The target is a UPF0033 domain-containing protein from Bacillota: MNKRFIDCLGEMCPIPVIKAEEEFKKLNPGESFVLETDHSCAPLFIKKQLKKYKCKIKVKEVDFGIWQVTVEKC

The starting antibody Fv, numbered sequentially along each chain: VH: QVQLVQSGAEVKKPGASVKVSCKASGYNFEKDLTNWMRQAPGQGLEWMGWIFQKLGLTTYADKFQGRVTFTLDTSISTAYMELSRLRSDDTAVYYCARNENFSIPEFYWGQGTLVTVSS VL: DVVMTQSPLSLPVTLGQPASISCRSSQSLLGSKGINRLHWYLQKPGQSPQLLIYLASNRASGVPDRFSGSGSGTDFTLKISRVEAEDVGVYYCMQNVNARYTFGQGTKLEIK

Here is the predicted structure of the unmutated complex.
Amino acid sequence: MNKRFIDCLGEMCPIPVIKAEEEFKKLNPGESFVLETDHSCAPLFIKKQLKKYKCKIKVKEVDFGIWQVTVEKC
Amino acid sequence: QVQLVQSGAEVKKPGASVKVSCKASGYNFEKDLTNWMRQAPGQGLEWMGWIFQKLGLTTYADKFQGRVTFTLDTSISTAYMELSRLRSDDTAVYYCARNENFSIPEFYWGQGTLVTVSS
Amino acid sequence: DVVMTQSPLSLPVTLGQPASISCRSSQSLLGSKGINRLHWYLQKPGQSPQLLIYLASNRASGVPDRFSGSGSGTDFTLKISRVEAEDVGVYYCMQNVNARYTFGQGTKLEIK
């Protein structure tokens, strides 16, 4: 199955975090998703919220003011 | 209809702290995002930050970072703002304000709480 | 945080005449989807601020069509085509890019 993509462009910080945690709970170990956001607070809050889980998180600025957060369940 | 009722006016000395409460009637705070604002006498509006406590998320305006703390007690539908190390220029009316639509930011305001800081 | 600068800060206007308020931001408010996160509020005497214009140019519910907003990026304008007595108060621009809110200093509109 291909990596899931969550489009959070235009969504304020609580919403991308809620969506990230909801999607993470659906993953099996080894699966991942990419969440895209234009709110710089979202990558930081996603890292903070998912810190309690066993996961790998990578943040990449893919265009000016647009970040992709990749989350892999361990 | 949501109503936001704030605690009463307070008089404080410089260096003290103040804790303002904001009680919402008739709804669940679980998905709520509460803003705190202030307006000094004859001055403009200042946003202090917001809280979404279900997920442990807070954001404070740069000016208040390190002096302000937001908390929420969902069992009594009450949000709190605590401002420490008060100065005379913290004299203002403090508001809680709820906003449900981030693209159409129509705030629902509490009645305001006057905090006076004087020696 | 983004700095919002309004001009003028005091605006005396004759009834029935047009009024214009400028708002300038220290950073672009234009998002990746072409949306400017700039809003206008009116605080009438003794009242809480009420939303007039959202996303630069859209009138909020119940706002008369004599109010209009324009601009993009860092420069925005609120216009009142014919000022009425009920328009007296303090006008604020506000940005909410990145869920961090900043108000301009306010423009006090008065009937002269």

All structures and effects on binding described here are computed predictions rather than measurements.

## Round 1

The first swaps are VH Leu55Phe/Gly56Val and VL Gly31Lys. VH Leu55, in CDR-H2, rests against target Val17, while neither glycine makes steady contact. The variant ranks better and becomes the working design.

VH Phe55 spans target Val17, Ile18, Glu21 and Gln49, and VL Lys31 hydrogen-bonds to the target's Asp38 backbone. VH Val56 adds no contact. The gains probably outweigh VL Asn98's lost contacts with target His39 and the Ser40 backbone.

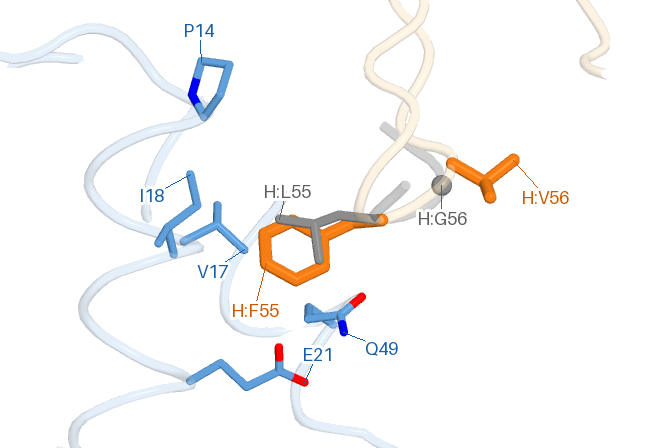
VH Leu55Phe/Gly56Val near target Val17, Ile18, Glu21 and Gln49, with old side chains gray, new ones orange and target residues blue. Only one of the repeated predictions is pictured each time, with dashes for its possible hydrogen bonds; some don't hold up in repeat predictions, and the text doesn't count them.

## Round 2

VH Lys54His changes a CDR-H2 residue with no steady target contact. It scores far below the working design. No reliable complex emerges, and direct contacts cannot explain the drop.

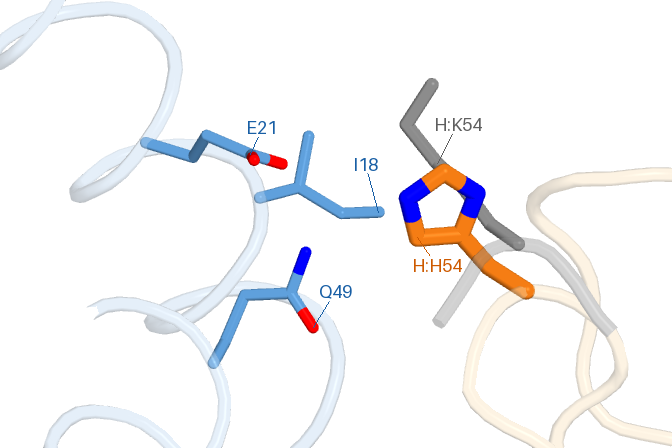
VH Lys54His with target Ile18, Glu21 and Gln49.

## Round 3

VH Phe52Tyr accompanies VL Arg37Phe/Arg100Thr. VH Phe52 lies against target Pro14 and Ile18, VL Arg37 hydrogen-bonds to the target's Gly10 backbone, and VL Arg100 has no steady partner. This combination ranks better and is carried forward.

VH Tyr52 keeps the same neighbors, and VL Thr100 remains uninvolved. VL Phe37 covers target Gly10, Met12 and His39, suggesting that a ring suits this partly nonpolar patch, although its contribution is not isolated.

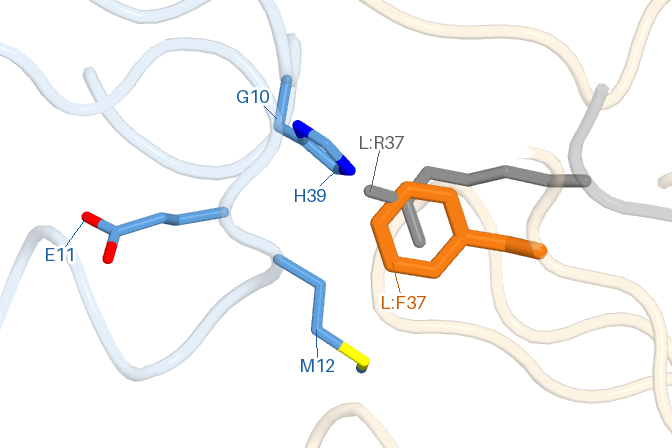
VL Arg37Phe with target Gly10, Met12 and His39.

## Round 4

The swaps are VH Phe55Arg/Thr59Ser and VL Phe37Asp. The phenylalanines cover the target patches around Val17 and Met12, respectively, and VH Thr59 grazes target Phe45. The variant ranks far worse.

Neither new VH residue holds a steady contact, and VL Asp37 only hydrogen-bonds to target His39. Trading both rings for charges probably sacrifices too much packing, even though VH Val56 now reaches target Lys48.

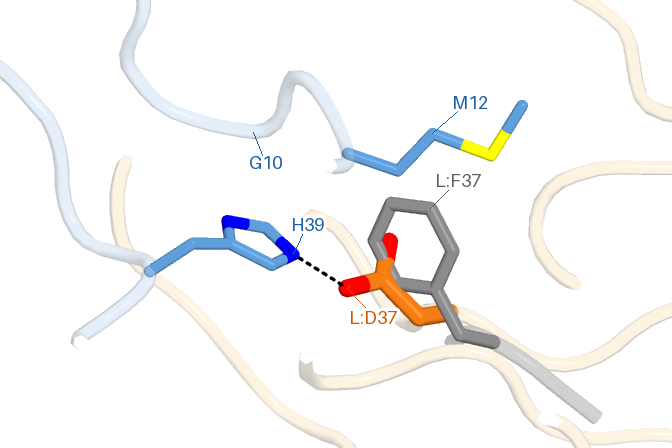
VL Phe37Asp with target Gly10, Met12 and His39.

## Round 5

VH Ser103Asp joins VL Lys31Gly/Ile35Lys. VH Ser103 skims target Met12 and Ile15, VL Lys31 engages target Asp38 and His39, and VL Ile35 sits against target Gly10. Together the swaps are expected to hurt greatly.

VH Asp103 finds no steady partner, and both VL positions retain only glancing contact. CDR-L1 probably suffers from losing both packing and a hydrogen bond to the target's Asp38 backbone.

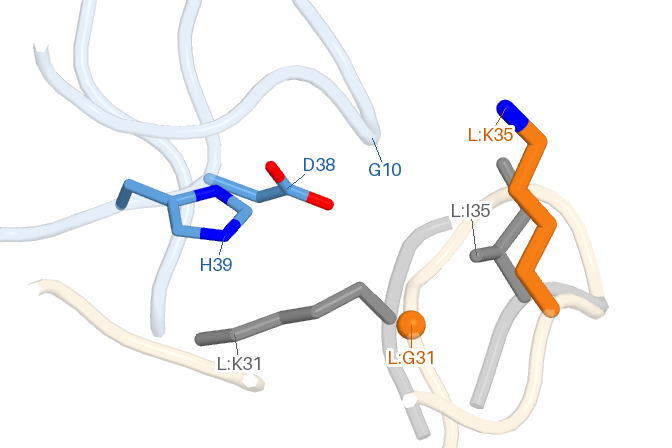
VL Lys31Gly/Ile35Lys with target Gly10, Asp38 and His39.

## Round 6

VH Gln53Pro replaces a CDR-H2 residue that has no steady target contact. The variant scores above the working design and takes its place.

The proline makes no contact either, and some packing elsewhere disappears, so contacts do not explain the gain. Proline restricts the backbone and may steady the loop between VH Tyr52 and Phe55.

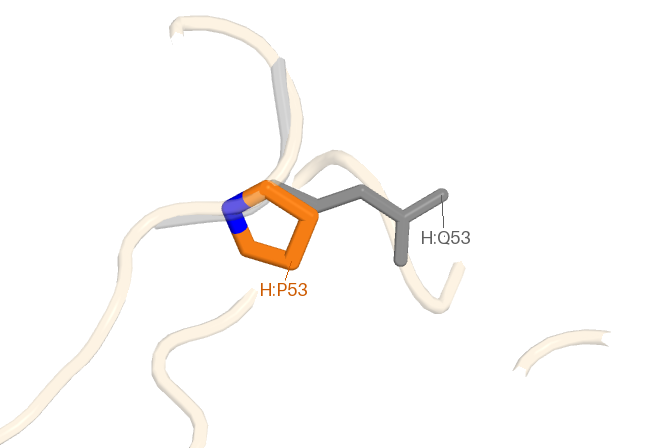
VH Gln53Pro, with no target residue near enough to draw.

## Round 7

This round combines VH Ser103Tyr with VL Lys31Arg/Ala99Ser. VH Ser103 brushes target Met12, VL Lys31 holds target Asp38 and His39, and VL Ala99 nestles against target Cys13 and Cys41. The result ranks worse.

VH Tyr103 reaches target Glu11, and VL Ser99 hydrogen-bonds to target Cys13 and His39. However, VL Arg31 lacks the lysine's hydrogen bond, VL Lys33 loses its bond to target Leu9, and VL Phe37 leaves target Met12 and His39. These CDR-L1 losses may outweigh the gains.

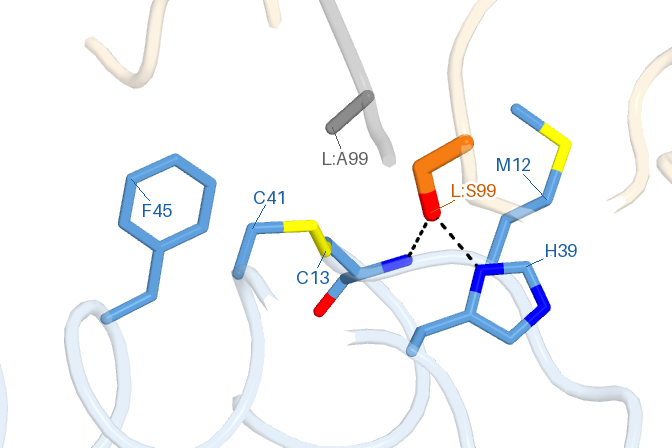
VL Ala99Ser with target Cys13, His39 and Cys41.

## Round 8

VH Leu57Phe enlarges a side chain lying against target Phe45 and Lys48. Alone, it ranks far worse.

The ring keeps target Phe45 and adds Val17 and Gln49, but loses Lys48. A rigid ring may fit between these helical residues less comfortably than leucine, despite its wider reach.

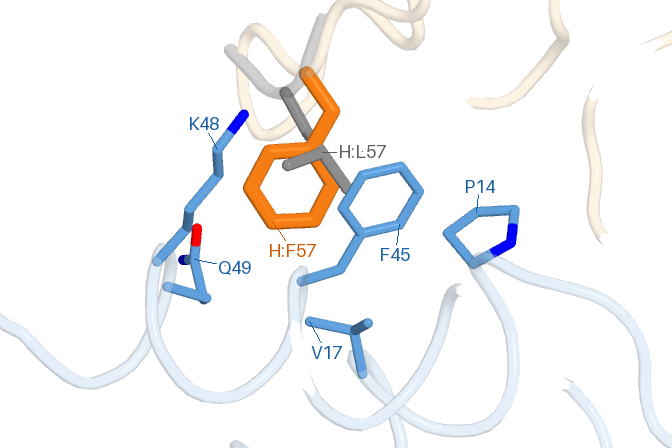
VH Leu57Phe with target Val17, Phe45, Lys48 and Gln49.

## Round 9

VH Trp50Met/Phe102Tyr and VL Phe37Leu alter three aromatic residues. VH Trp50 meets target Phe45, VH Phe102 covers target Met12, Pro14 and Ile15, and VL Phe37 touches target Met12 and His39. The variant scores far below the working design.

It cannot be placed reliably on the target. Removing two rings and adding a hydroxyl near a nonpolar patch may disrupt the core, but no single swap can be blamed.

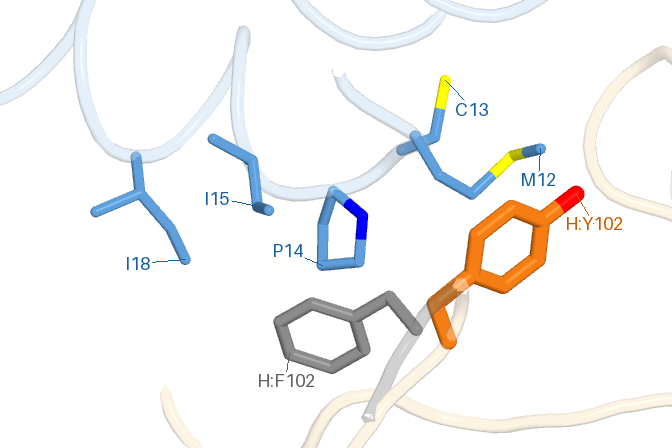
VH Phe102Tyr, overlaid on the working design's pose, with target Met12, Pro14 and Ile15.

## Round 10

VH Thr59Ala comes with VL Asn98Met/Ala99Tyr. VH Thr59 grazes target Phe45, VL Asn98 hydrogen-bonds to target Ser40, and VL Ala99 abuts target Cys13 and Cys41. The set is expected to hurt substantially.

VH Ala59 has no steady contact, VL Met98 loses the hydrogen bonds, and VL Tyr99 lies against target Cys41 and Phe45. Lost polar pairing and added bulk in CDR-L3 are both plausible causes.

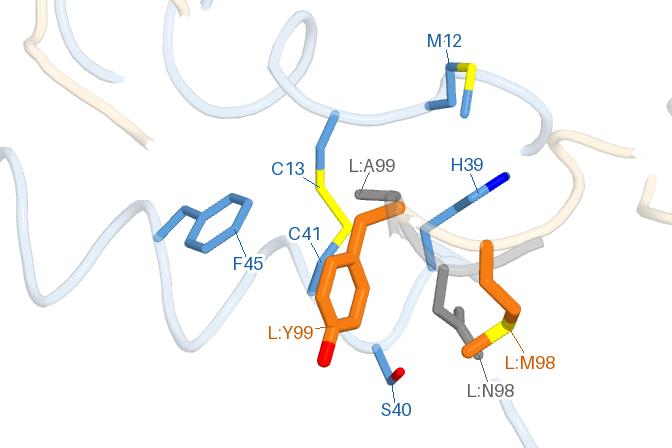
VL Asn98Met/Ala99Tyr with target Cys13, Ser40, Cys41 and Phe45.

## Round 11

The swaps are VH Tyr52Phe/Phe55Leu and VL Asn98Thr. The two VH rings flank target Ile18, while VL Asn98 bonds to target Ser40. The variant scores below the working design.

VH Phe52 preserves its packing, but VH Leu55 no longer reaches target Ile18 or Glu21, and VL Thr98 forms no bond to target Ser40. Either shortened side chain could account for the decline.

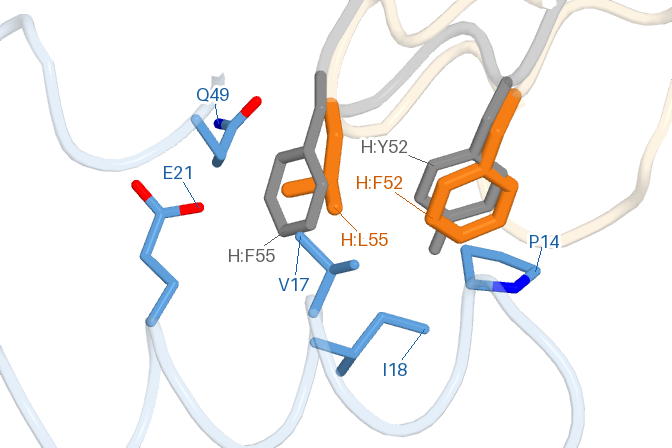
VH Tyr52Phe/Phe55Leu with target Pro14, Val17, Ile18 and Glu21.

## Round 12

VH Tyr52Trp/Phe55Leu/Phe102Asp changes the rings that together cover target Met12, Pro14, Ile15 and the Val17 patch. It ranks far worse.

VH Trp52 retains target Pro14 and Ile18, VH Leu55 again covers less, and VH Asp102 keeps only target Met12. A carboxylate beside this hydrophobic surface is probably costly, since it prefers to stay hydrated.

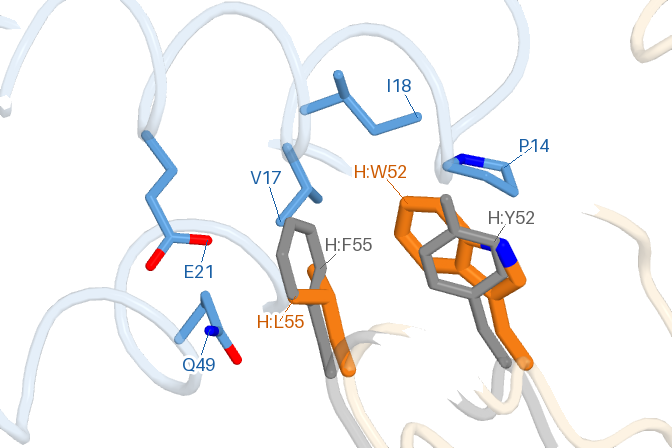
VH Tyr52Trp/Phe55Leu with target Pro14, Val17, Ile18 and Glu21.

## Round 13

VH Thr58Glu alters a residue in glancing contact with target Phe45 and Lys48. The variant ranks about level with the working design and is not adopted.

The glutamate stays just as peripheral and forms no salt bridge with target Lys48, which may explain why its charge matters little.

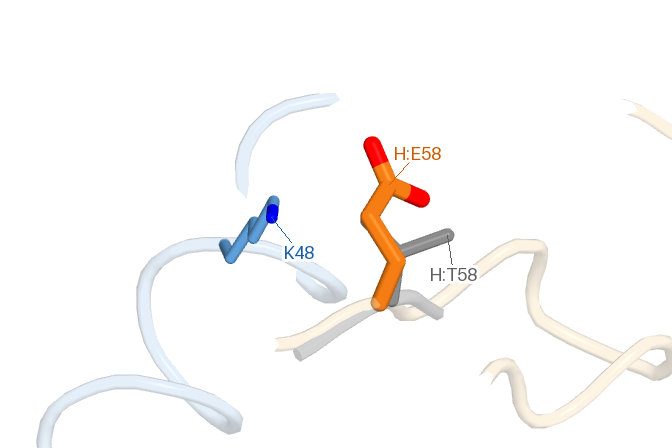
VH Thr58Glu with target Lys48.

## Round 14

VH Trp50Ile/Leu57Glu/Thr59Ile replaces residues around target Phe45. The tryptophan and leucine press against it, the threonine skims it, and the leucine also meets target Lys48. This set scores far below the working design.

No dependable pose results. Shrinking the tryptophan and introducing a charge may strip the target's ring of its nonpolar cover.

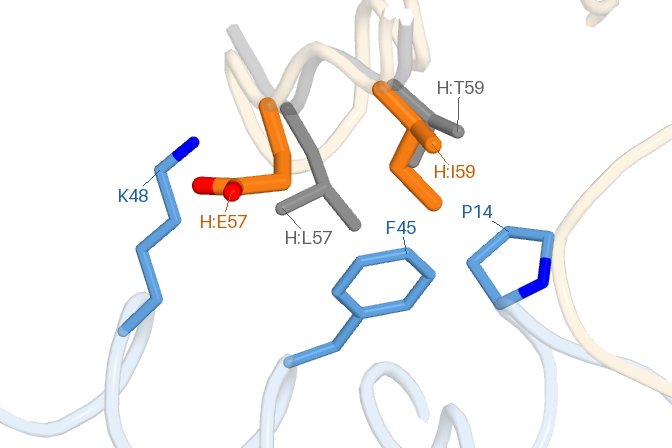
VH Leu57Glu/Thr59Ile, overlaid on the working design's pose, with target Pro14, Phe45 and Lys48.

## Round 15

VH Tyr52Phe/Ser103Arg is paired with VL Phe37Asn. VH Tyr52 contacts target Pro14 and Ile18, VH Ser103 brushes target Met12, and VL Phe37 covers target Met12 and His39. The swaps are expected to hurt.

VH Phe52 keeps its partners, and VH Arg103 gains a salt bridge to target Glu11. Yet VL Asn37 scarcely reaches target Met12, and VH Phe102 loses it, so uncovering the methionine may cost more than the bridge returns.

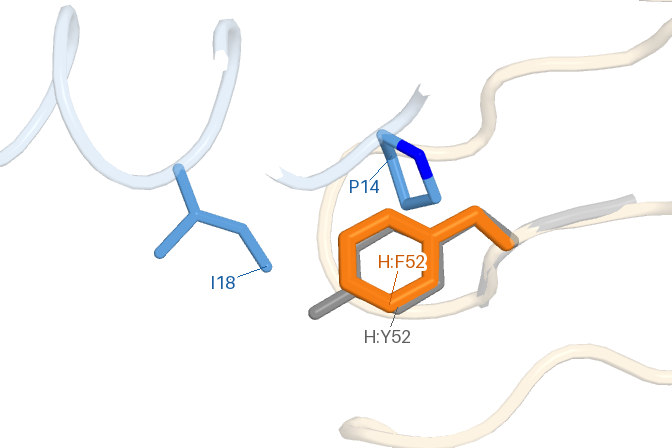
VH Tyr52Phe with target Pro14 and Ile18.

## Round 16

VH Tyr52Trp/Phe55Met/Thr58Tyr changes both rings flanking target Ile18 and the threonine bordering target Phe45 and Lys48. The variant ranks far worse.

VH Trp52 and Tyr58 match their predecessors' contacts, while VH Met55 loses target Glu21 and VL Lys33 stops packing against target Leu9. These modest changes do not fully explain the drop, though tryptophan's bulk or methionine's flexibility may contribute.

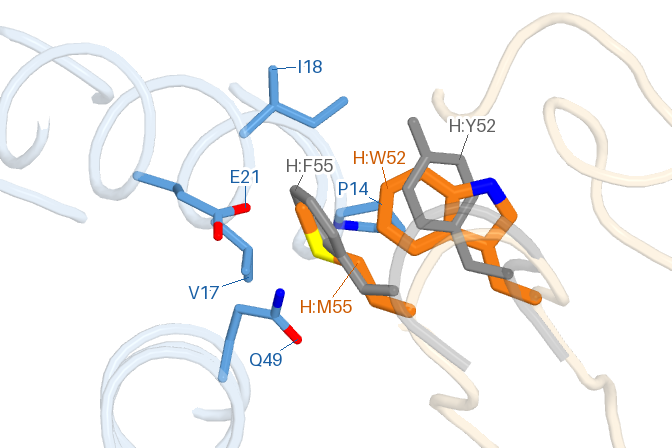
VH Tyr52Trp/Phe55Met with target Pro14, Val17, Ile18 and Glu21.

## Final design and target preferences

The best design comes from round 6 and ranks far better than the start. It carries VH Phe52Tyr/Gln53Pro/Leu55Phe/Gly56Val and VL Gly31Lys/Arg37Phe/Arg100Thr, and its interface is predicted with confidence.

Final sequence: VH: QVQLVQSGAEVKKPGASVKVSCKASGYNFEKDLTNWMRQAPGQGLEWMGWIYPKFVLTTYADKFQGRVTFTLDTSISTAYMELSRLRSDDTAVYYCARNENFSIPEFYWGQGTLVTVSS VL: DVVMTQSPLSLPVTLGQPASISCRSSQSLLKSKGINFLHWYLQKPGQSPQLLIYLASNRASGVPDRFSGSGSGTDFTLKISRVEAEDVGVYYCMQNVNATYTFGQGTKLEIK

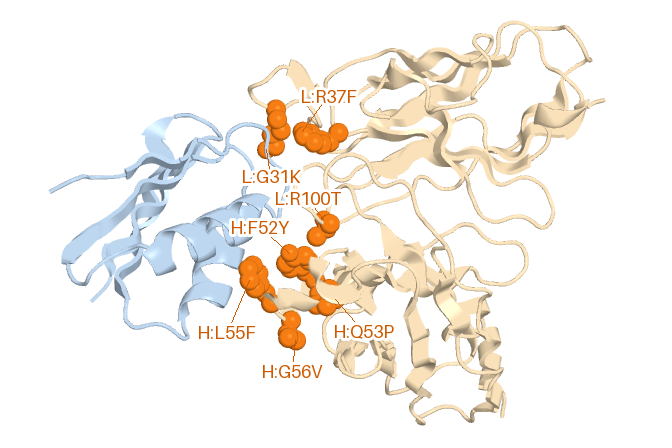
The final complex, with the target pale blue, the binder pale orange and side chains that differ from the start as orange spheres.

The predictions favor aromatic cover over the target's hydrophobic surface. VH Tyr52 meets target Pro14 and Ile18, VH Phe55 spans the helical patch around target Val17, VH Phe102 covers target Met12, Pro14 and Ile15, and VL Phe37 bridges target Met12 and His39. VH Trp50 and the aliphatic VH Leu57 shield target Phe45. Away from direct contact, proline is favored over glutamine at VH 53, and lysine over histidine at VH 54.

Along the target's loops, the predictions favor hydrogen bonding: VL Lys31 and Ser32 to target Asp38, VL Lys33 to target Leu9, the VL Val97 backbone to target His39, and VL Asn98 to target Ser40. The small VL Ala99 fits beside target Cys13 and Cys41.

They disfavor phenylalanine at VH 57, smaller or charged replacements for the interface rings, and swaps that give up the VL hydrogen bonds, even when new contacts appear elsewhere. Only the preferences at VH 53, 54 and 57, and the tolerance at VH 58, rest on single swaps; the others are inferred from combinations and modelled contacts.